# Substitutions in a minibinder against a MarR family regulator

The target was a DNA-binding MarR family transcriptional regulator from Acidobacteriaceae.

Target sequence: MARTQKSSLATTLKQNRPFVSLEQEVYLSILRTASELSYAVDQFFRPFDITPSQYNVLRILRGAGADGLCRNEISERMVTATPDMTRLLDRMEKAGWVTRERAEEDRRQVSTHITKSGMELLARLETPTRDFVTPLFTGATISDLKTVLKVNDQIRTKLS

Starting binder sequence: MSKKEELQEIAKKLAKIVMAGKSKKASAAGYFMYFLITSKSAEEAAKKWVEEMEKSGADKDPEVRKIVEEAKKKFLGE

Here is the predicted structure of the unmutated complex.
């Protein structure tokens, strides 16, 4: 084989010893890939003056529709744990992307709703986001992608 | 200003076009960030991005074309 294995986990980590098992290699690969992808996504959003967490909140609220969601419901649906959700929502409200209102049937419930401005922002970012993400998977077959999803789903099921 | 910093300035210009809603062909920004993040050099990023803009016809948008010409001048010797 004349081709360098620069993308292999062992090469990336400069690891000289074999992994204990294929399962260990896979789990370390998932952790490293998530770290690198998180960094790339941060870089992607920076010129747009929005964070990945703010973008994720907007997508969650758009999916919820007119009813909106309370803070805990948003937290549960986040891709990445967000320990300061209250501060995040305060900033998004100041930016005009969300509003908050008290539920009529339970005055202690505060629901968050995406604004027209937040919807317009999502619309403007849809194409750039798709065109950034899609090429990362060039060369992967549909079967490859489905296998990654299956294994990841199995892991999360065991951890839940 | 380093070559990578010059690419970041172009990224900001493309983002402004997207956020202002001035260009209906906003793909230019997404592909720019992809090549900026995945390429080994500023010249490689610019070359790949310009090729994609010309192949897709995105450079027919006047605002995108202006930035394509800037990238050619700054990084590709044009």
């Amino acid at each position: 084989m004349a081709r360098t294995q620069k993308s292999s986990l062992a090469t990336t980590l400069k690891q000289n010893r074999p992994f204990v098992s294929l399962e260990q290699e896979v789990y370390l690969s998932i952790l490293r890939t998530a770290s690198e992808l998180s960094y790339a996504v941060d870089q992607f959003f920076r010129p747009f003056d929005i964070t990945p967490s703010q973008y994720n909140v907007l997508r969650i609220l758009r999916g919820a529709g007119a009813d909106g969601l309370c803070r805990n419901e948003i937290s549960e649906r986040m891709v990445t744990a967000t320990p300061d959700m209250t501060r995040l929502l305060d900033r998004m409200e100041k930016a005009g992307w969300v509003t908050r209102e008290r539920a009529e049937e339970d005055r202690r419930q505060v629901s968050t709703h995406i604004t027209k401005s937040g919807m317009e922002l999502l619309a403007r970012l849809e194409t750039p986001t798709r065109d950034f993400v899609t090429p990362l998977f060039t060369g992967a077959t549909i079967s490859d992608l489905k296998t990654v999803l299956k294994v990841n789903d199995q892991i999360r099921t065991k951890l839940s | 200003m380093s070559k990578k910093e010059e690419l970041q300035e172009i990224a900001k210009k493309l983002a402004k076009i997207v956020m202002a809603g001035k260009s209906k062909k906003a793909s230019a920004a997404g592909y720019f960030m992809y090549f900026l993040i995945t390429s080994k050099s500023a010249e490689e990023a610019a070359k790949k991005w310009v090729e994609e803009m010309e192949k897709s016809g995105a450079d027919k948008d006047p605002e995108v074309r202006k930035i394509v010409e800037e990238a050619k001048k700054k990084f590709l010797g044009e």

Every structure and every effect on binding described here was predicted by computation rather than measured.

1. The first variant combined A11L, K12R and A20S in the binder's first helix. A11 had packed against target P47, while K12 had only grazed that proline and A20 had grazed target R124. Predicted affinity fell, and the starting design remained the baseline. L11 still packed against P47, R12 made no lasting contact, and S20 stayed at the fringe of R124. Leucine may have been too bulky, or serine may have weakened the helix, but the effects could not be separated.

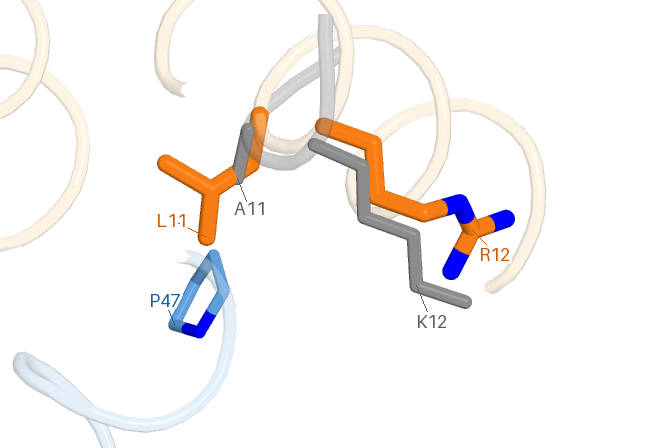
A11L and K12R beside target P47, with old side chains in gray, new ones in orange and target residues in blue. Throughout, dashed lines are the polar contacts of just the one model drawn; the text goes by what most predictions agree on, which may be fewer bonds.

2. V18L in the first helix, G21N in the following loop and Y34V in the second helix were tried together. V18 had rested on target F48, R124 and P128, G21 had brushed R124, and Y34 had covered target F132, P135 and L136. The combination was predicted to be severely damaging and was dropped. No reliable bound arrangement emerged. A short valine probably could not span the hydrophobic patch under the tyrosine ring, although either of the other substitutions may have contributed.

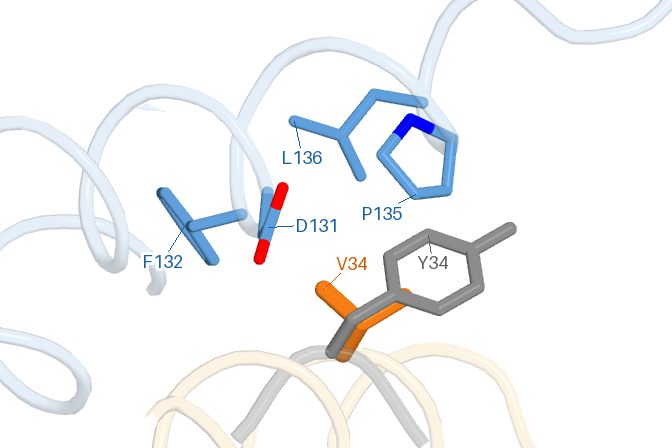
Y34V with target D131, F132, P135 and L136.

3. M19F changed a first-helix methionine that had packed against target F48 and L121 and made a backbone hydrogen bond to target R124. Predicted affinity fell sharply, so M19 stayed. The variant could not be placed on the target with confidence. Both side chains are hydrophobic, which suggests that shape mattered: methionine can bend into a space that a rigid, flat ring cannot enter.

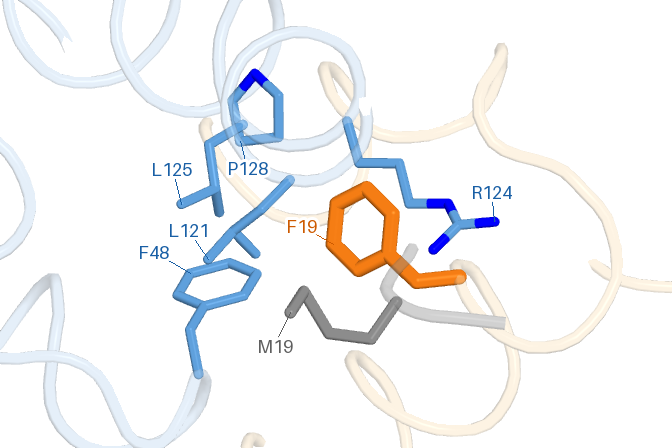
M19F laid onto the baseline's pose, with target F48, L121, R124, L125 and P128.

4. A20L enlarged a first-helix alanine that had made only glancing contact with target R124. The substitution was predicted to be damaging and was not kept. L20 touched R124 just as lightly, so the contacts did not explain the loss. The larger side chain may have added exposed hydrophobic surface without finding anything to pack against.

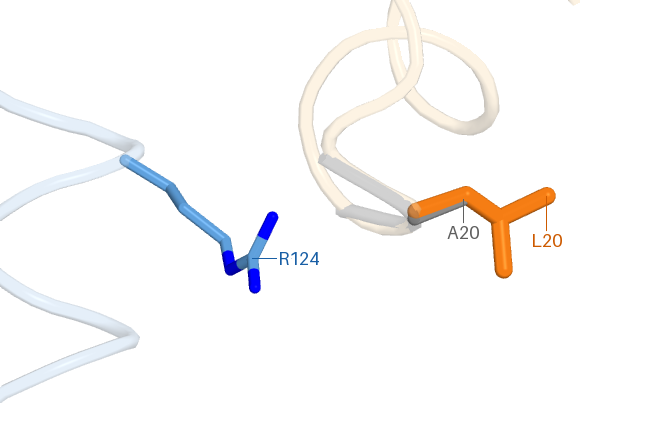
A20L next to target R124.

5. This variant carried S27Q, Y31E and Y34F, all in the second helix. S27 had hydrogen-bonded to target D131, Y31 had leaned on the same aspartate, and Y34 had lain across target F132, P135 and L136. A large fall in predicted affinity left the baseline unchanged, and the binding mode became uncertain. Repulsion between the new glutamate and D131 is a plausible cause, but the loss of the serine or of the Y34 hydroxyl could also have mattered.

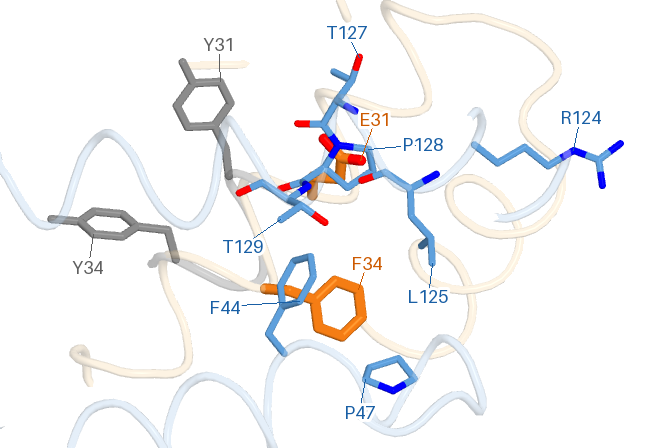
Y34F and Y31E overlaid on the baseline's pose, with target residues including F44, P47, R124 and P128.

6. I37S put a small polar residue in place of a second-helix isoleucine that had packed against target A40, Q43, F44 and F132. The change was predicted to be tolerated, but it offered no gain and was not adopted. S37 only skimmed A40 and F132, while binder M33 picked up packing against F132. That neighbor may have compensated, a reminder that a residue with extensive contacts is not necessarily indispensable.

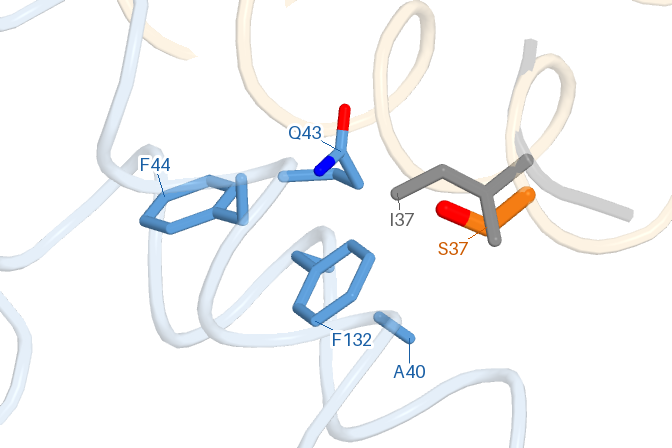
I37S among target A40, Q43, F44 and F132.

7. G21Q gave a side chain to the binder's loop glycine, which had lightly touched target R124. Predicted affinity fell steeply, and the glycine was retained. Q21 made the same faint contact, leaving no explanation at the interface. Glycine can adopt backbone angles that strain other residues, so the turn between the helices may have depended on it. This would also fit the result of variant 2, which included G21N.

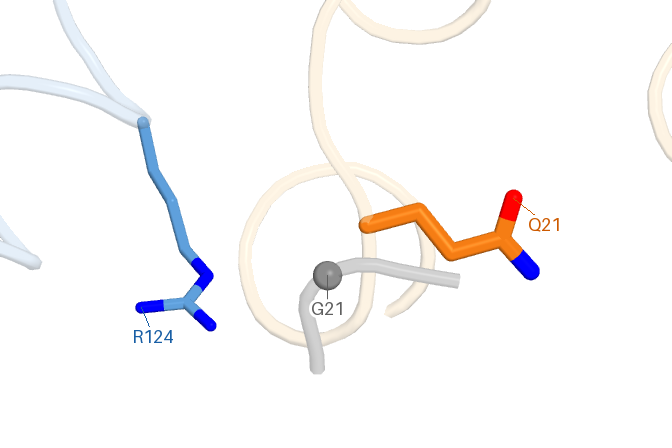
G21Q beside target R124.

8. I10L exchanged isomers at a first-helix position that had no persistent contact with the target. Predicted affinity rose, and this variant became the baseline. L10 did not engage the target either, but other binder residues shifted: K12 gained packing against target P47 and M19 against target R124, while V18 lost its close packing with target F48, R124 and P128. The benefit was presumably indirect. Leucine suits a helix better than beta-branched isoleucine and may have adjusted how the binder's helices sat together.

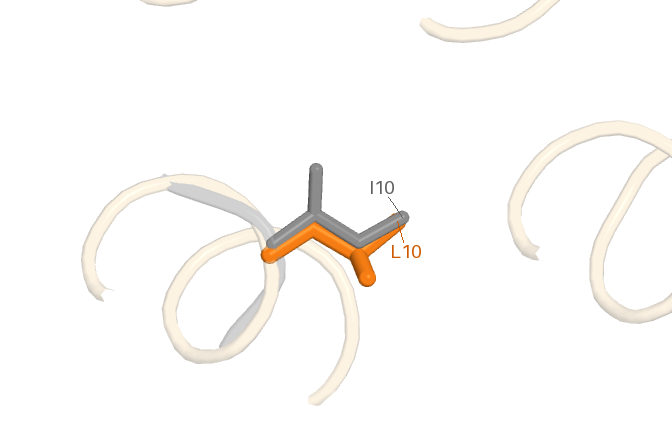
I10L, with no target residue near enough to be drawn.

9. V18Q, G21Y and Y34I were introduced together. In the new baseline, V18 had grazed target R124 and P128, G21 had grazed R124, and Y34 had kept its place on target F132, P135 and L136. The set was predicted to be highly damaging and was discarded. There was no dependable pose from which to read contacts. As in variant 2, both the loop glycine and the aromatic ring were gone, and variant 7 suggested that losing the glycine alone could have been enough.

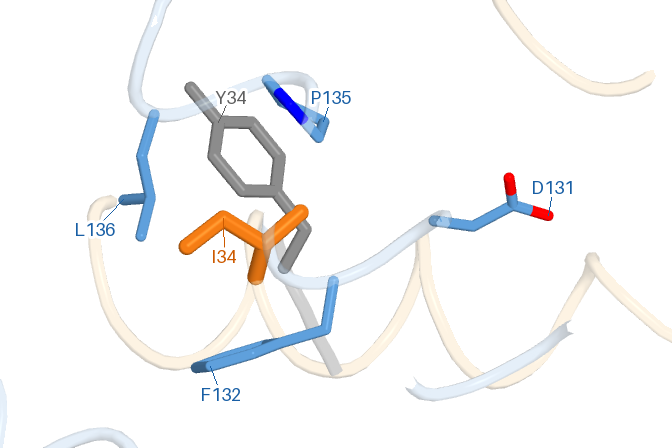
Y34I with target D131, F132, P135 and L136.

10. K40Y replaced a lysine in the loop after the binder's second helix, where it had made no stable contact with the target. Predicted affinity was essentially unchanged, and the baseline stood. Y40 found no steady partner either. An aromatic ring generally helps when it has a surface to lie against, and this position apparently offered none.

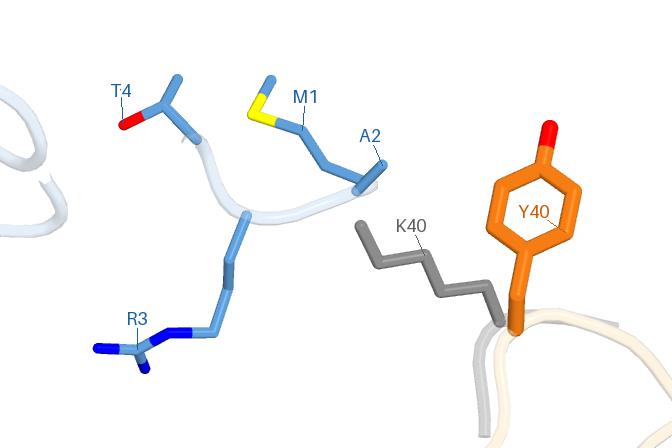
K40Y with target M1, A2, R3 and T4.

11. K40V placed a small branched side chain at the same loop position, again replacing the unengaged lysine. It was predicted to be tolerated, without an advantage that would carry it forward. V40 formed no lasting contact, and binder S27 now packed against target D131 instead of hydrogen-bonding to it. Position 40 thus seemed fairly indifferent to side-chain chemistry, and that particular hydrogen bond may not have been essential.

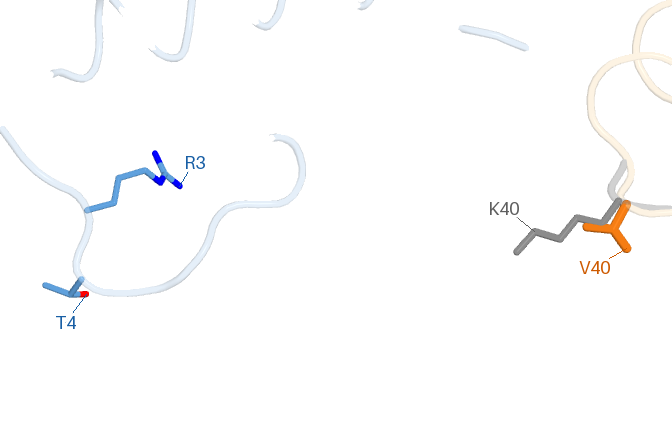
K40V with target R3 and T4.

12. A26G removed the methyl group of a second-helix alanine that had packed against target T127 and P128. The substitution was predicted to be advantageous and joined I10L in the baseline. G26 touched those residues only lightly. Glycine usually costs helix stability, and reduced contact does not by itself explain a gain. One possibility is that the methyl group had held the helix slightly away from the target and that its removal allowed a better fit.

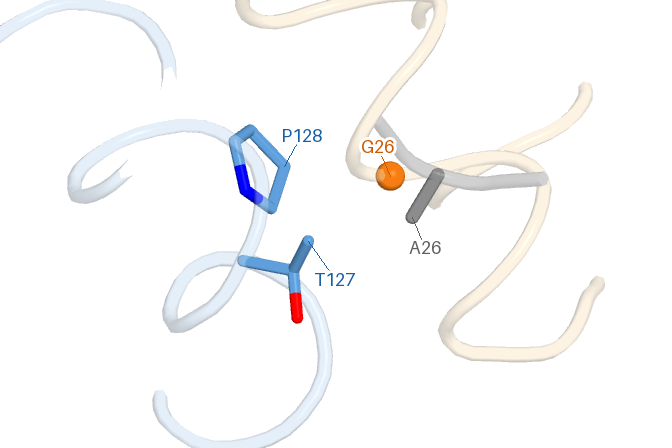
A26G facing target T127 and P128.

13. G30F changed the glycine one turn farther along the second helix, which had been in light contact with target F44, P128, D131 and F132. Predicted affinity fell a long way, and G30 was kept. The binder no longer had a well-defined position on the target. Although the nearby aromatic residues would suit phenylalanine chemically, the helix probably lay too close to them to leave room for a ring.

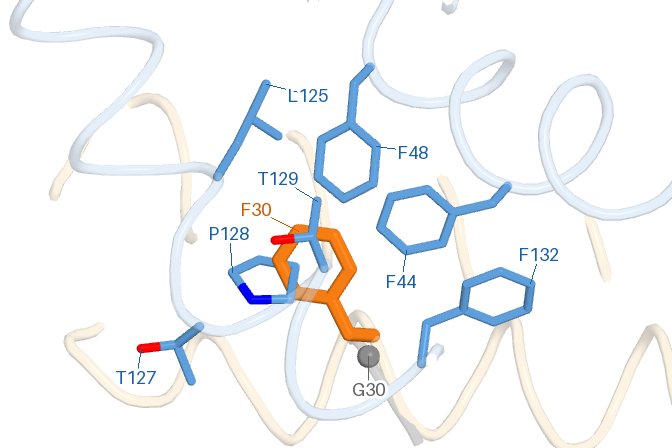
G30F superimposed on the baseline's pose, with target residues including F44, F48, P128 and F132.

14. S23T added a methyl group to a serine near the start of the second helix that had no regular contact with the target. Predicted affinity held about level, so the serine stayed. T23 likewise had no steady partner, although binder A29 gained packing against target F48. This conservative change outside the contact surface seemingly altered too little to matter.

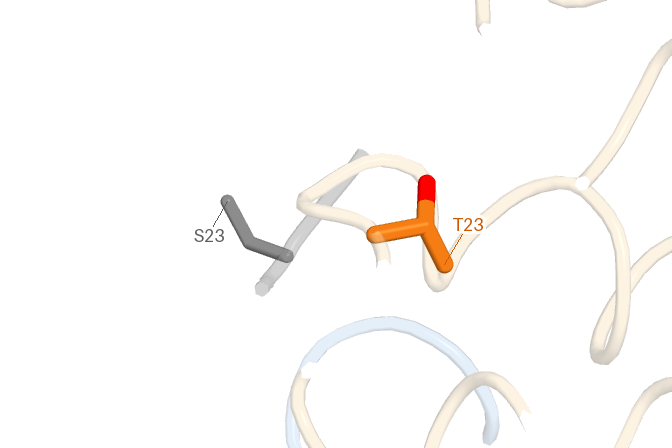
S23T, with the earlier binder laid onto the new pose and no target residue close enough to be drawn.

15. Q8Y in the first helix was combined with K25A and L36Y in the second. Q8 had brushed target Q43, whereas K25 and L36 had made no consistent contact. Predicted affinity rose, and all three substitutions entered the baseline. Y8 packed against target P47, while A25 and Y36 remained unengaged. Aromatic rings stack favorably on proline, making Y8 a plausible contributor. However, alanine might have stabilized the helix and Y36 might have improved the binder's own packing, and none was tested alone.

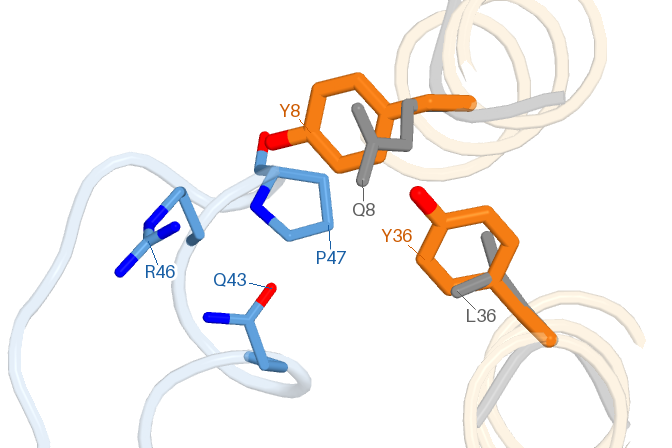
Q8Y and L36Y, with target Q43, R46 and P47.

16. A11R put a long, charged side chain on the first helix, where alanine had by now only lightly touched target P47. It was predicted to be strongly damaging and was rejected. R11 packed against P47 and hydrogen-bonded to the backbone of target Q43. Meanwhile, binder Y8 and M33 lost their packing on P47, binder I37 lost Q43, and M33 moved onto target Q43 and F132. Arginine appeared to win its own contacts by displacing more useful ones, consistent with the possible crowding by A11L in variant 1.

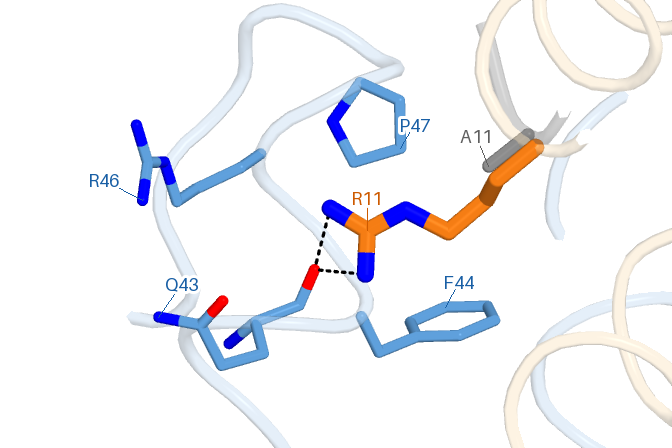
A11R with target Q43, F44, R46 and P47.

17. Y8T, V18I and Y34K altered both interface helices. In this baseline, Y8 had packed against target P47, V18 against target F48 and R124, and Y34 against target F132, P135 and L136. Predicted affinity fell heavily, and none was retained. T8 had no steady contact, I18 merely grazed target R124 and P128, and K34 kept only P135. Packing thinned at every substituted position, which probably explains the fall without singling out one cause.

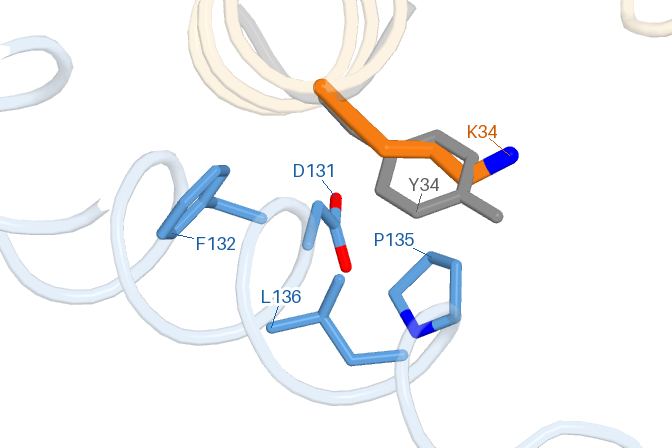
Y34K with target D131, F132, P135 and L136.

18. K12Y replaced a first-helix lysine that had been in marginal contact with target P47. There was no appreciable change in predicted affinity, and the baseline was kept. Y12 packed against P47, and binder Y8 gained a hydrogen bond to the backbone of target Q43. Binder M33 exchanged P47 for target Q43 and F132, while binder I37 lost F132. The gains and losses may simply have cancelled.

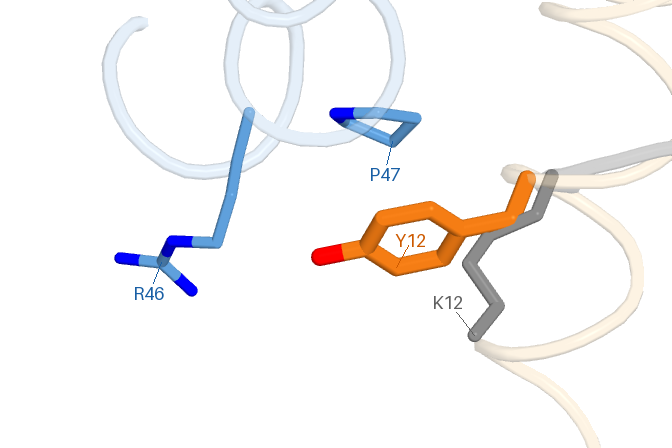
K12Y beside target R46 and P47.

The best design overall was variant 15, which carried Q8Y, I10L, K25A, A26G and L36Y. Its predicted affinity was far above that of the starting design, and its interface was modelled with confidence.

Final binder sequence: MSKKEELYELAKKLAKIVMAGKSKAGSAAGYFMYFYITSKSAEEAAKKWVEEMEKSGADKDPEVRKIVEEAKKKFLGE

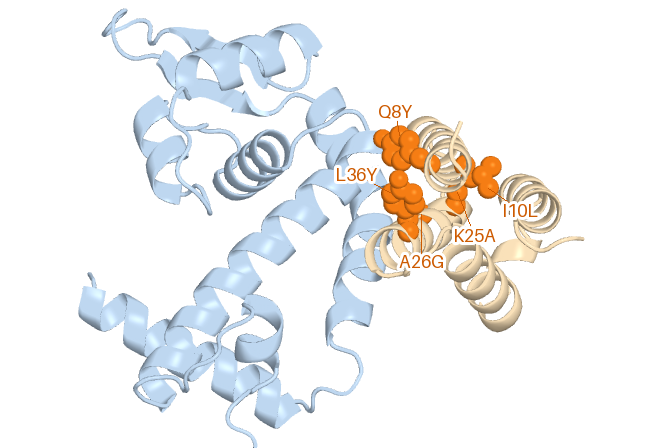
The final complex, with the target in pale blue, the binder in pale orange and side chains that differ from the start as orange spheres.

For this target, the predictions favored a largely hydrophobic face built from two helices. On the binder's first helix, Y8 and A15 covered target P47, while A15, V18 and M19 gathered around target F48. Position 19, which also reached target L121 and R124, favored flexible methionine over phenylalanine. On the second helix, S27 and Y31 offered uncharged polar side chains to target D131, and Y34 spread an aromatic ring over target F132, P135 and L136. Every replacement of Y34 accompanied a large predicted loss, though always alongside other substitutions. Binder M33 added hydrophobic packing against target F44 and P47, and I37 against target A40, Q43 and F132, although serine was tolerated at position 37.

The predictions also favored keeping several binder positions small: alanine at 11 and 20, and glycine at 21, 26 and 30. Away from direct contact, they preferred leucine to isoleucine at position 10 and were indifferent to the changes tried at 23 and 40. They argued against adding bulk where the helices approach the target closely, against replacing the loop glycine and, less certainly, against placing a negative charge beside target D131.